# Nanobody variants against a halobacterial RelE/ParE family toxin

The target was a type II toxin-antitoxin system RelE/ParE family toxin from Halobacteria.

Target sequence: MPLTVSEVTLHTEYVFSDLSSSKFSDQDKEDVLDDVDELREQLTTWNRYLNQSLGTLTTDGPHTVYRRRVGDLRSYFVRDGDTLWCIGVGERKNTYDRDLDKIIKRADTL

Starting nanobody, numbered sequentially along the chain: QVQLVESGGGLVQAEGSLRLSCLVSGDLSNALLAGWYRQAPGKQREFVARILLDGSTSYADSVRGRFTISKDNSKKTLYLQMGSLQPEDTAVYYCRLIDRRFYWGQGTQVTVSS

The two are predicted to dock like this:
Amino acid sequence: MPLTVSEVTLHTEYVFSDLSSSKFSDQDKEDVLDDVDELREQLTTWNRYLNQSLGTLTTDGPHTVYRRRVGDLRSYFVRDGDTLWCIGVGERKNTYDRDLDKIIKRADTL
Amino acid sequence: QVQLVESGGGLVQAEGSLRLSCLVSGDLSNALLAGWYRQAPGKQREFVARILLDGSTSYADSVRGRFTISKDNSKKTLYLQMGSLQPEDTAVYYCRLIDRRFYWGQGTQVTVSS
């Protein structure tokens, strides 16, 4: 069954931590935030399914991790009920394994 | 829900100054981004200035050196001090806030006469 959400929400502490610890420009940071807003519109205003707007990463645990490319960056999401949470940002050049450990630990805290 | 209410717009002569205010009904101090955008008639909305959560500020090239963004967390207010105004600055100015969610104000008109 295709999945939808009614909300897209930023985890301010996790997103801020990632954006502050990277060497990304202020423009890169705004581009990520603008992209999450565009995603929110696609999913909640235009009612697209998650897999129409996001890539999916296979994990060994209970979480499905979604990801989205933004220039040289990658944003990460998990679904909690009817809410899609943006809970991390990484560099596209990093392997998924490097980012994924962080994202799964964060998802456990939701 | 967070609401954003802009004020301080109006008619001003070229080389004049205005200060725009944006009253935030929510949490301004922890916003990931607070900023100002503008839209002139027949044009797309464009970035003017922003403050990120770490306090860093950025400006569009067209306003750098003339405009200053600031915020007062105790008053829940975001400001745009606009100096050396030119007719090309004429636009509706919008406040934007990003915290856990995304918000836009309704806009305030700035008109600069020659």

All structures and binding effects here are model predictions, and experiments might show otherwise.

## 1. L32Q, L52R and R100I

In the predictions, L32Q, L52R and R100I together appeared to compromise binding severely. The variant had no reliable pose. In the starting design, binder Leu32 (CDR1) nestled against target Leu10, Thr12, Phe16 and Leu33, binder Leu52 (CDR2) against target Asp26 and Lys29, and binder Arg100 (CDR3) against target Thr9 and Trp85. A polar glutamine in that largely hydrophobic patch, or an arginine beside Lys29, could have been costly.

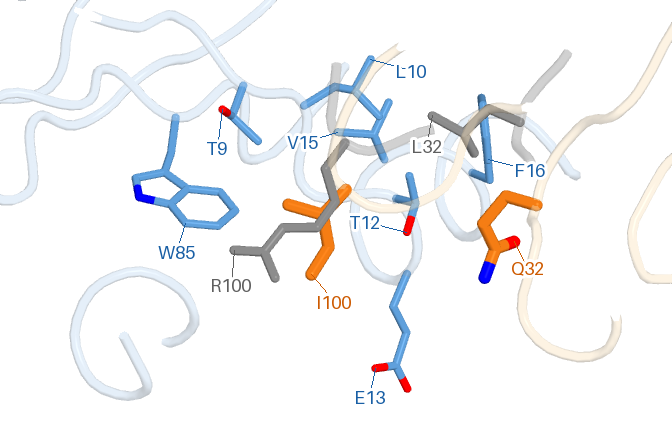
L32Q and R100I near target Thr9, Leu10, Phe16 and Trp85, with old side chains gray, new ones orange and target residues blue. In every panel, a dashed line is a polar contact in that particular model; the discussion ignores those that don't recur across predictions.

## 2. D99Y, R101K and F102Y

Grafting D99Y, R101K and F102Y onto the starting design greatly loosened its predicted grip. No dependable pose emerged. In CDR3, Asp99 had only grazed the target, Arg101 had formed a salt bridge with target Glu7, and Phe102 had rested on target Leu10, Val36, Asp37 and Arg40. Lysine preserved the charge, so a poorly accommodated hydroxyl at 102 or added bulk at 99 seemed likelier causes.

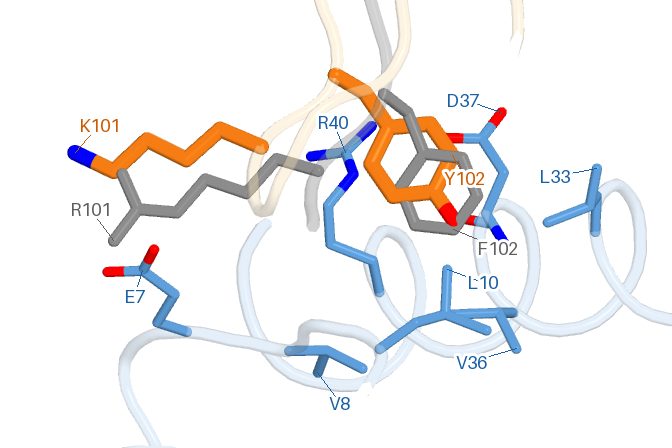
F102Y and R101K with target Glu7, Leu10, Val36, Asp37 and Arg40.

## 3. D54K, S56T and F102R

The variant with D54K, S56T and F102R was predicted to be a far worse binder than the running best. Its placement was uncertain. D54K turned the CDR2 salt-bridge partner of target Lys29 into a like charge, while F102R replaced a ring lying on target Leu10 and Val36 with a cation. Either might have outweighed the modest change at binder Ser56, which only brushed target Asp26.

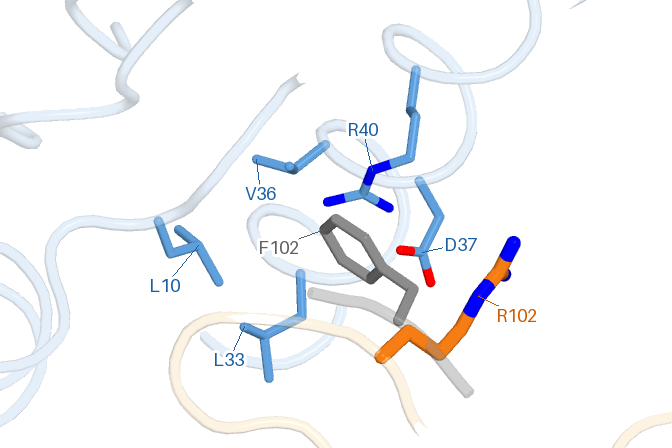
F102R with target Leu10, Leu33, Val36, Asp37 and Arg40.

## 4. L28F, T57I and R100A

The computed effect of L28F, T57I and R100A on binding was favorable, and this variant became the running best. Neither Phe28 (CDR1) nor Ile57 (CDR2) touched the target consistently. Binder Ala100 gave up the arginine's packing on target Thr9 and Trp85 but kept the backbone-to-backbone hydrogen bond with target Leu10. The main chain thus seemed to matter most at 100, although the contacts did not explain the gain.

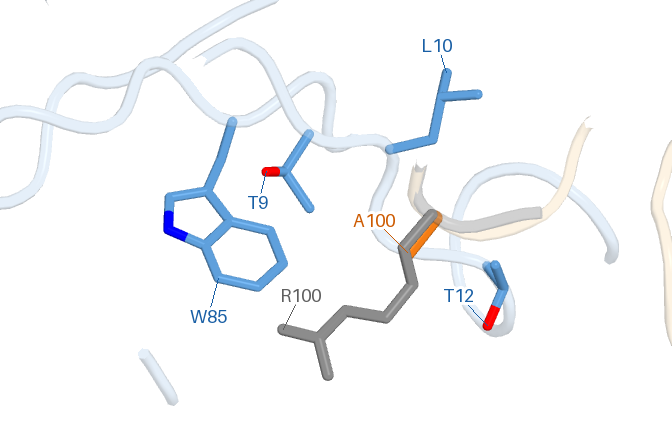
R100A with target Thr9, Leu10, Thr12 and Trp85.

## 5. R50D and A100H

According to the model, R50D with A100H appeared to weaken binding. In CDR2, Arg50 had formed a salt bridge with target Glu30, whereas Asp50 placed a negative charge beside it, presumably causing repulsion. Binder Leu52 and Ser56 also lost contacts with target Asp26. Binder His100 packed on target Thr9 and added a hydrogen bond to the Leu10 backbone, without rescuing the variant.

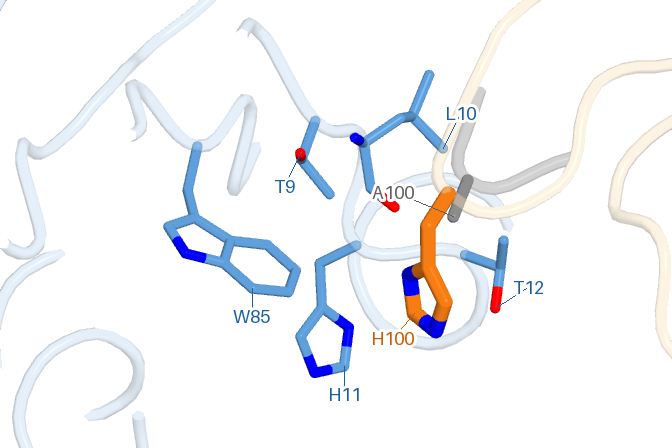
A100H with target Thr9, Leu10, His11, Thr12 and Trp85.

## 6. D99Y

Adding D99Y alone to the running best loosened its modelled grip. Binder Asp99 had skimmed target Leu10 and Thr12, while Tyr99 packed against Thr12. That extra contact did not account for the decline, though a bulky ring might have strained the CDR3 loop.

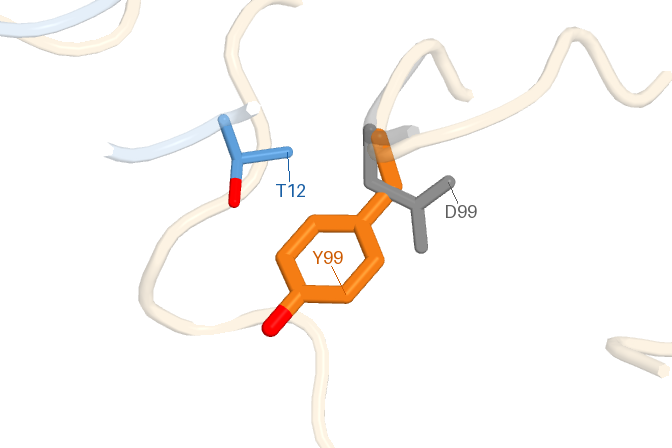
D99Y beside target Thr12.

## 7. L32F, L52G and L53R

The L32F, L52G and L53R variant was expected to bind less well than the running best. Binder Phe32 reached target Val15 but lost target Leu33, and Gly52 surrendered the packing on target Asp26 and Lys29. Binder Arg53 still lay on target Phe16. The Asp54 salt bridge to target Lys29 and the Ser56 hydrogen bond to target Asp26 also disappeared, suggesting a less firmly seated CDR2.

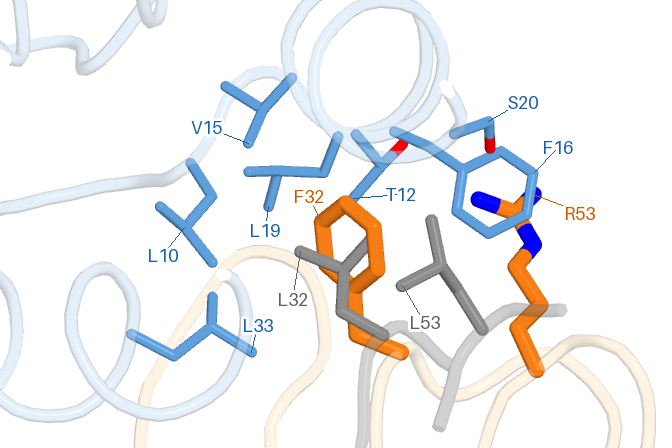
L32F and L53R with target Leu10, Val15, Phe16 and Leu33.

## 8. D99I and F102L

The predicted effect of D99I with F102L was strongly unfavorable. The model could not place this variant with confidence. Leucine kept binder position 102 hydrophobic but lacked the broad ring that had spanned target Leu10, Val36, Asp37 and Arg40. Shape may therefore have mattered, although losing binder Asp99 could also have contributed.

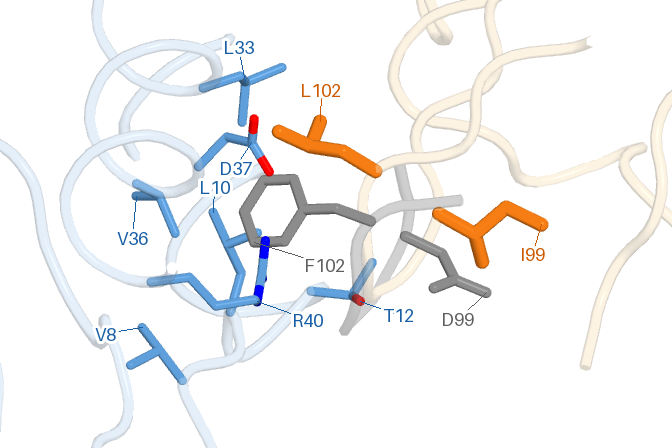
F102L and D99I with target Leu10, Thr12, Val36, Asp37 and Arg40.

## 9. R50I

In the calculations, R50I appeared to boost binding, and it was carried forward. Binder Ile50 still packed on target Glu30 but could not form the salt bridge. Framework Tyr37 gained packing on Glu30, as did binder Asp54 on target Phe16. A compact nonpolar side chain probably fitted against the glutamate's hydrocarbon stem, leaving the carboxylate to other partners.

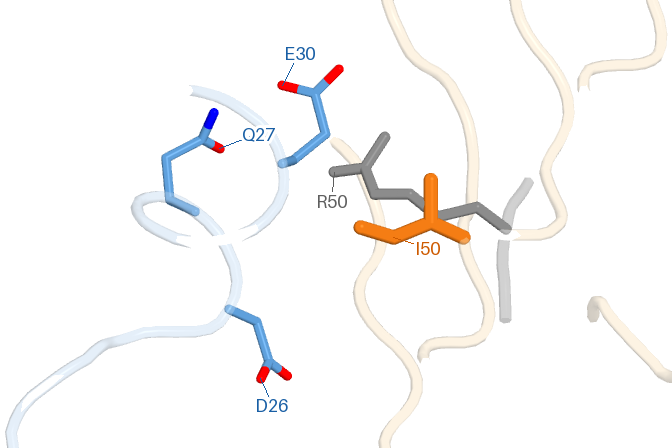
R50I with target Asp26, Gln27 and Glu30.

## 10. L32Y

Grafting L32Y onto the running best weakened its predicted hold. Binder Tyr32 extended to target Val15 and Leu19 and hydrogen-bonded to the backbone of His11 and Phe16. However, binder Leu33 and Tyr37 lost their contacts with target Glu30, and binder Asp54 came near the like-charged target Asp26. Despite new Glu30 contacts from binder Leu52 and Ser58, the larger ring seemed to have disturbed the overall fit.

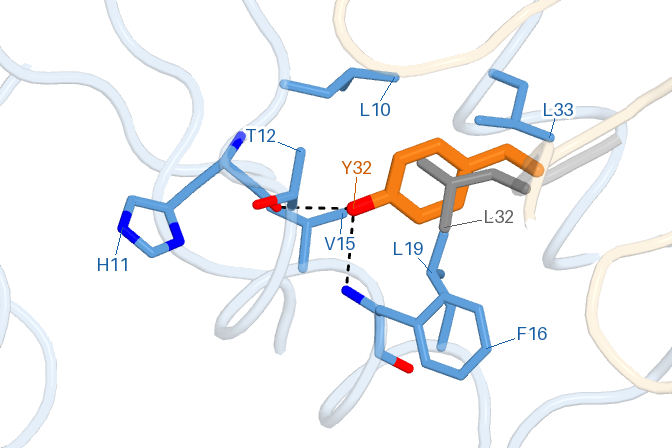
L32Y with target Leu10, His11, Val15, Phe16 and Leu19.

## 11. I50R, L53F and A100R

The variant combining I50R, L53F and A100R was modelled as a much poorer binder than the running best. Binder Arg50 regained its salt bridge with target Glu30, but binder Arg96 lost its own, suggesting competition for one carboxylate. Binder Phe53 spread over target Phe16, Leu19, Ser20 and Lys29, and Arg100 packed on target Thr12 and Trp85. These broader contacts came with binder Asp54 close to target Asp26, a possible source of repulsion.

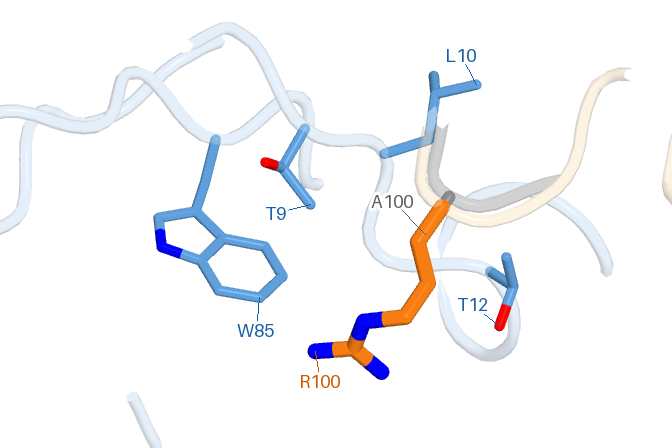
A100R with target Thr9, Leu10, Thr12 and Trp85.

## 12. I50T, L53W and A100P

The modelled effect of I50T, L53W and A100P on binding was markedly unfavorable. Binder Pro100, which has no amide hydrogen to donate, lost the backbone hydrogen bond with target Leu10, plausibly at considerable cost. Binder Thr50 hydrogen-bonded to target Glu30 while Tyr37 ceased to. Binder Trp53 lay on target Phe16, Leu19 and Lys29 and hydrogen-bonded to Ser20, which did not compensate.

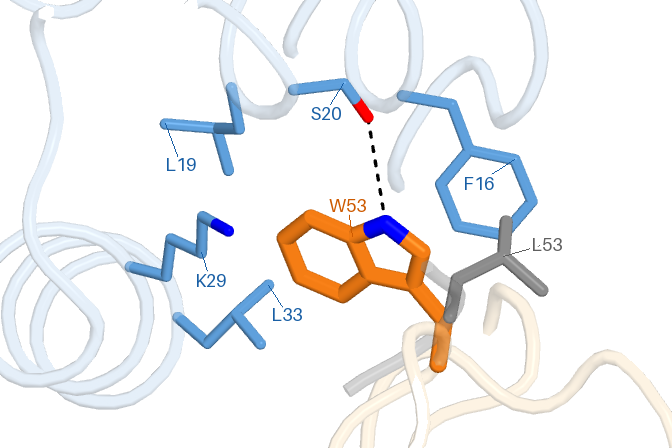
L53W with target Phe16, Leu19, Ser20, Lys29 and Leu33.

## 13. L32G, L52V and S56D

By the model's estimate, L32G, L52V and S56D appeared to compromise binding heavily. Binder Gly32 all but vacated the hydrophobic patch, and Val52 moved from target Asp26 and Lys29 to Phe16. Binder Asp56 lost the serine's hydrogen bond to target Asp26, an unsuitable partner for another acid. The nanobody shifted position, probably because several anchors had gone at once.

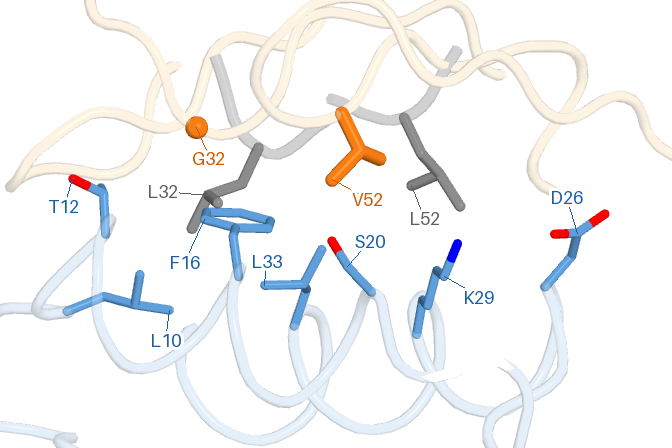
L32G and L52V with target Leu10, Phe16, Asp26, Lys29 and Leu33.

## 14. L53V and A100Y

Introducing L53V and A100Y into the running best loosened its computed grip. Binder Val53 stayed on target Phe16, while Tyr100 kept the backbone bond to target Leu10 and added packing on Thr9. The contacts offered no clear cause, but again a larger residue at 100 accompanied a decline.

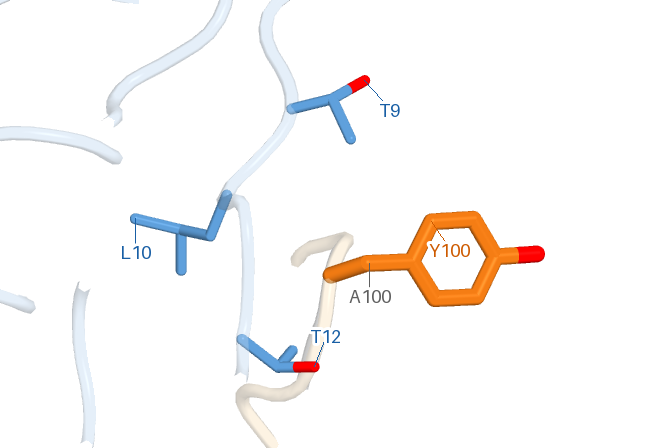
A100Y with target Thr9, Leu10 and Thr12.

## 15. A34L and L53G

The A34L and L53G variant was predicted to bind better than the running best, and replaced it. Position 34 in CDR1 made no lasting target contact before or after. Binder Gly53 only grazed target Phe16, and binder Asp54 stopped packing there. Contacts did not explain the gain; glycine may have relaxed the CDR2 turn, or Leu34 may have improved packing within the nanobody.

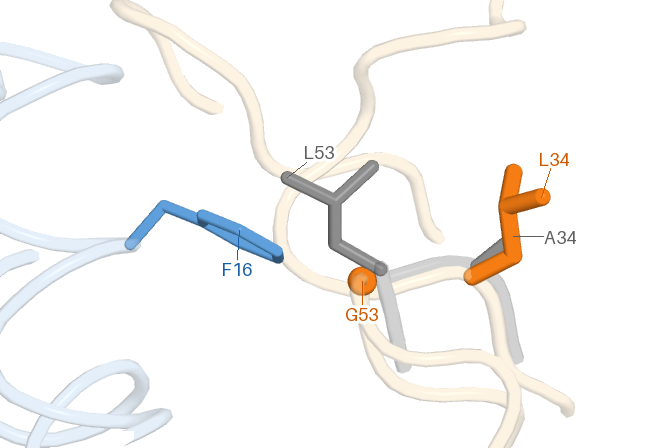
L53G and A34L with target Phe16.

## 16. S56L, I98P and F102Y

The expected effect of S56L, I98P and F102Y on binding was sharply unfavorable. No convincing pose was found. Leucine could not supply binder Ser56's hydrogen bond to target Asp26, and proline might have distorted CDR3 where Ile98 had rested on target Leu33. As with each earlier replacement of binder Phe102, other substitutions prevented its share of the loss from being isolated.

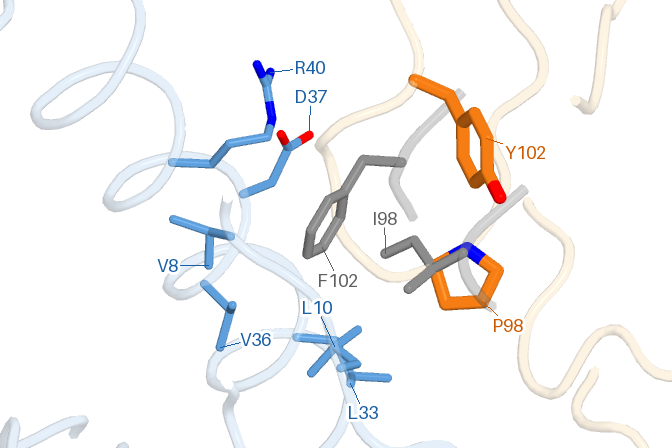
F102Y and I98P laid onto the earlier design's pose, with target Leu10, Leu33, Val36, Asp37 and Arg40.

## 17. L52I, I57L and S58R

In the predictions, L52I, I57L and S58R appeared to impair binding. The two conservative CDR2 substitutions left their contacts unchanged. Binder Arg58 exchanged the serine's hydrogen bond to target Asp26 for packing on Asp26 and Gln27, a hydrogen bond to Gln27 and a salt bridge with Glu30. Binder Ser56 lost its bond to Asp26 too, suggesting that the paired serines were worth more than the new contacts.

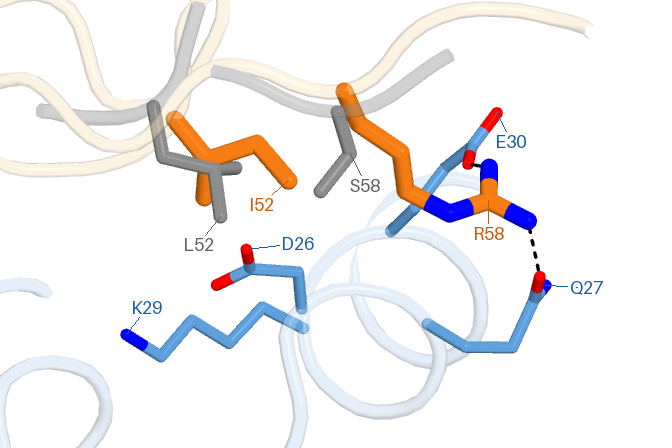
S58R and L52I with target Asp26, Gln27, Lys29 and Glu30.

## 18. G53L and S56N

Grafting G53L and S56N onto the running best loosened its predicted grip. Binder Leu53 restored packing on target Phe16, and Asn56 both hydrogen-bonded to and packed against target Asp26. Binder Asp54, however, ended up near Asp26, and repulsion may have offset those gains.

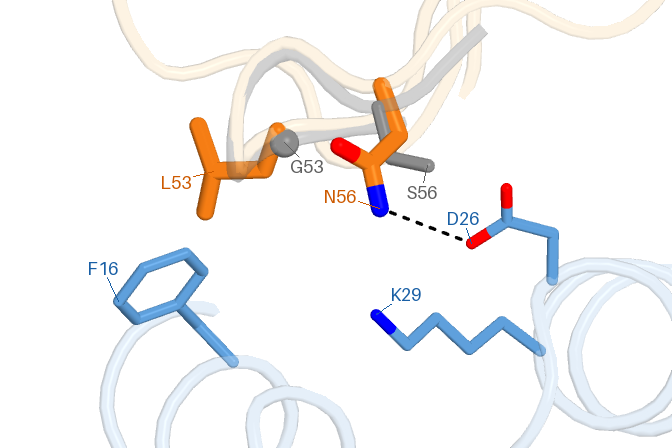
G53L and S56N with target Phe16, Asp26 and Lys29.

## Final design

Variant 15 was the best overall, carrying L28F, A34L, R50I, L53G, T57I and R100A. It had a confidently modelled interface and was predicted to bind far better than the starting design.

Final sequence: QVQLVESGGGLVQAEGSLRLSCLVSGDFSNALLLGWYRQAPGKQREFVAIILGDGSISYADSVRGRFTISKDNSKKTLYLQMGSLQPEDTAVYYCRLIDARFYWGQGTQVTVSS

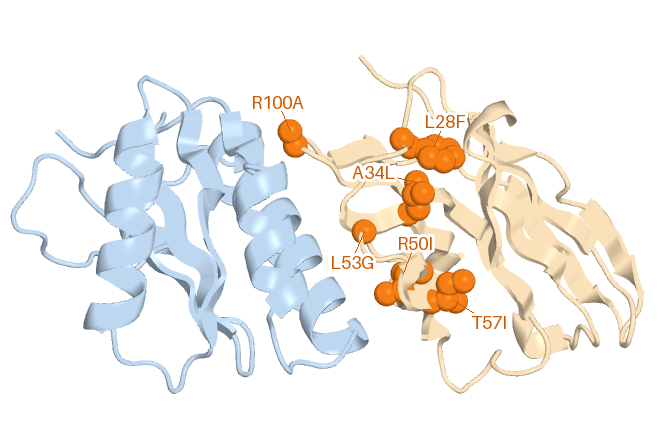
The whole final complex, with the target pale blue, the binder pale orange and side chains differing from the start as orange spheres.

## What the predictions favored

The predictions favored hydrophobic anchors of closely matched size. Binder Leu32 covered target Leu10, Thr12, Val15, Phe16 and Leu33, binder Leu33 and Ile98 lay against target Leu33, and binder Leu52 rested on target Asp26 and Lys29. Binder Phe102 spanned target Leu10, Val36, Asp37 and Arg40, and every variant replacing it lacked a reliable pose.

The target's acidic residues were met by binder Arg96 (Glu30, Asp34 and Asp37), Arg101 (Glu7), Tyr37 (Glu30), Trp104 (Asp37), and the small hydroxyl side chains of Ser56 and Ser58 (Asp26). At binder position 50, nonpolar isoleucine was preferred to a further salt bridge with Glu30. Small residues at 53 and 100 accompanied gains, though neither was tested alone, with Ala100 preserving the backbone bond to target Leu10.

Tyrosine at binder position 32 or 99 was disfavored on its own. Combined substitutions also argued against proline in CDR3, bulky residues at 53 or 100, and acidic side chains near target Asp26 or Glu30. Extra contacts did not by themselves improve predicted binding, particularly when established ones were displaced.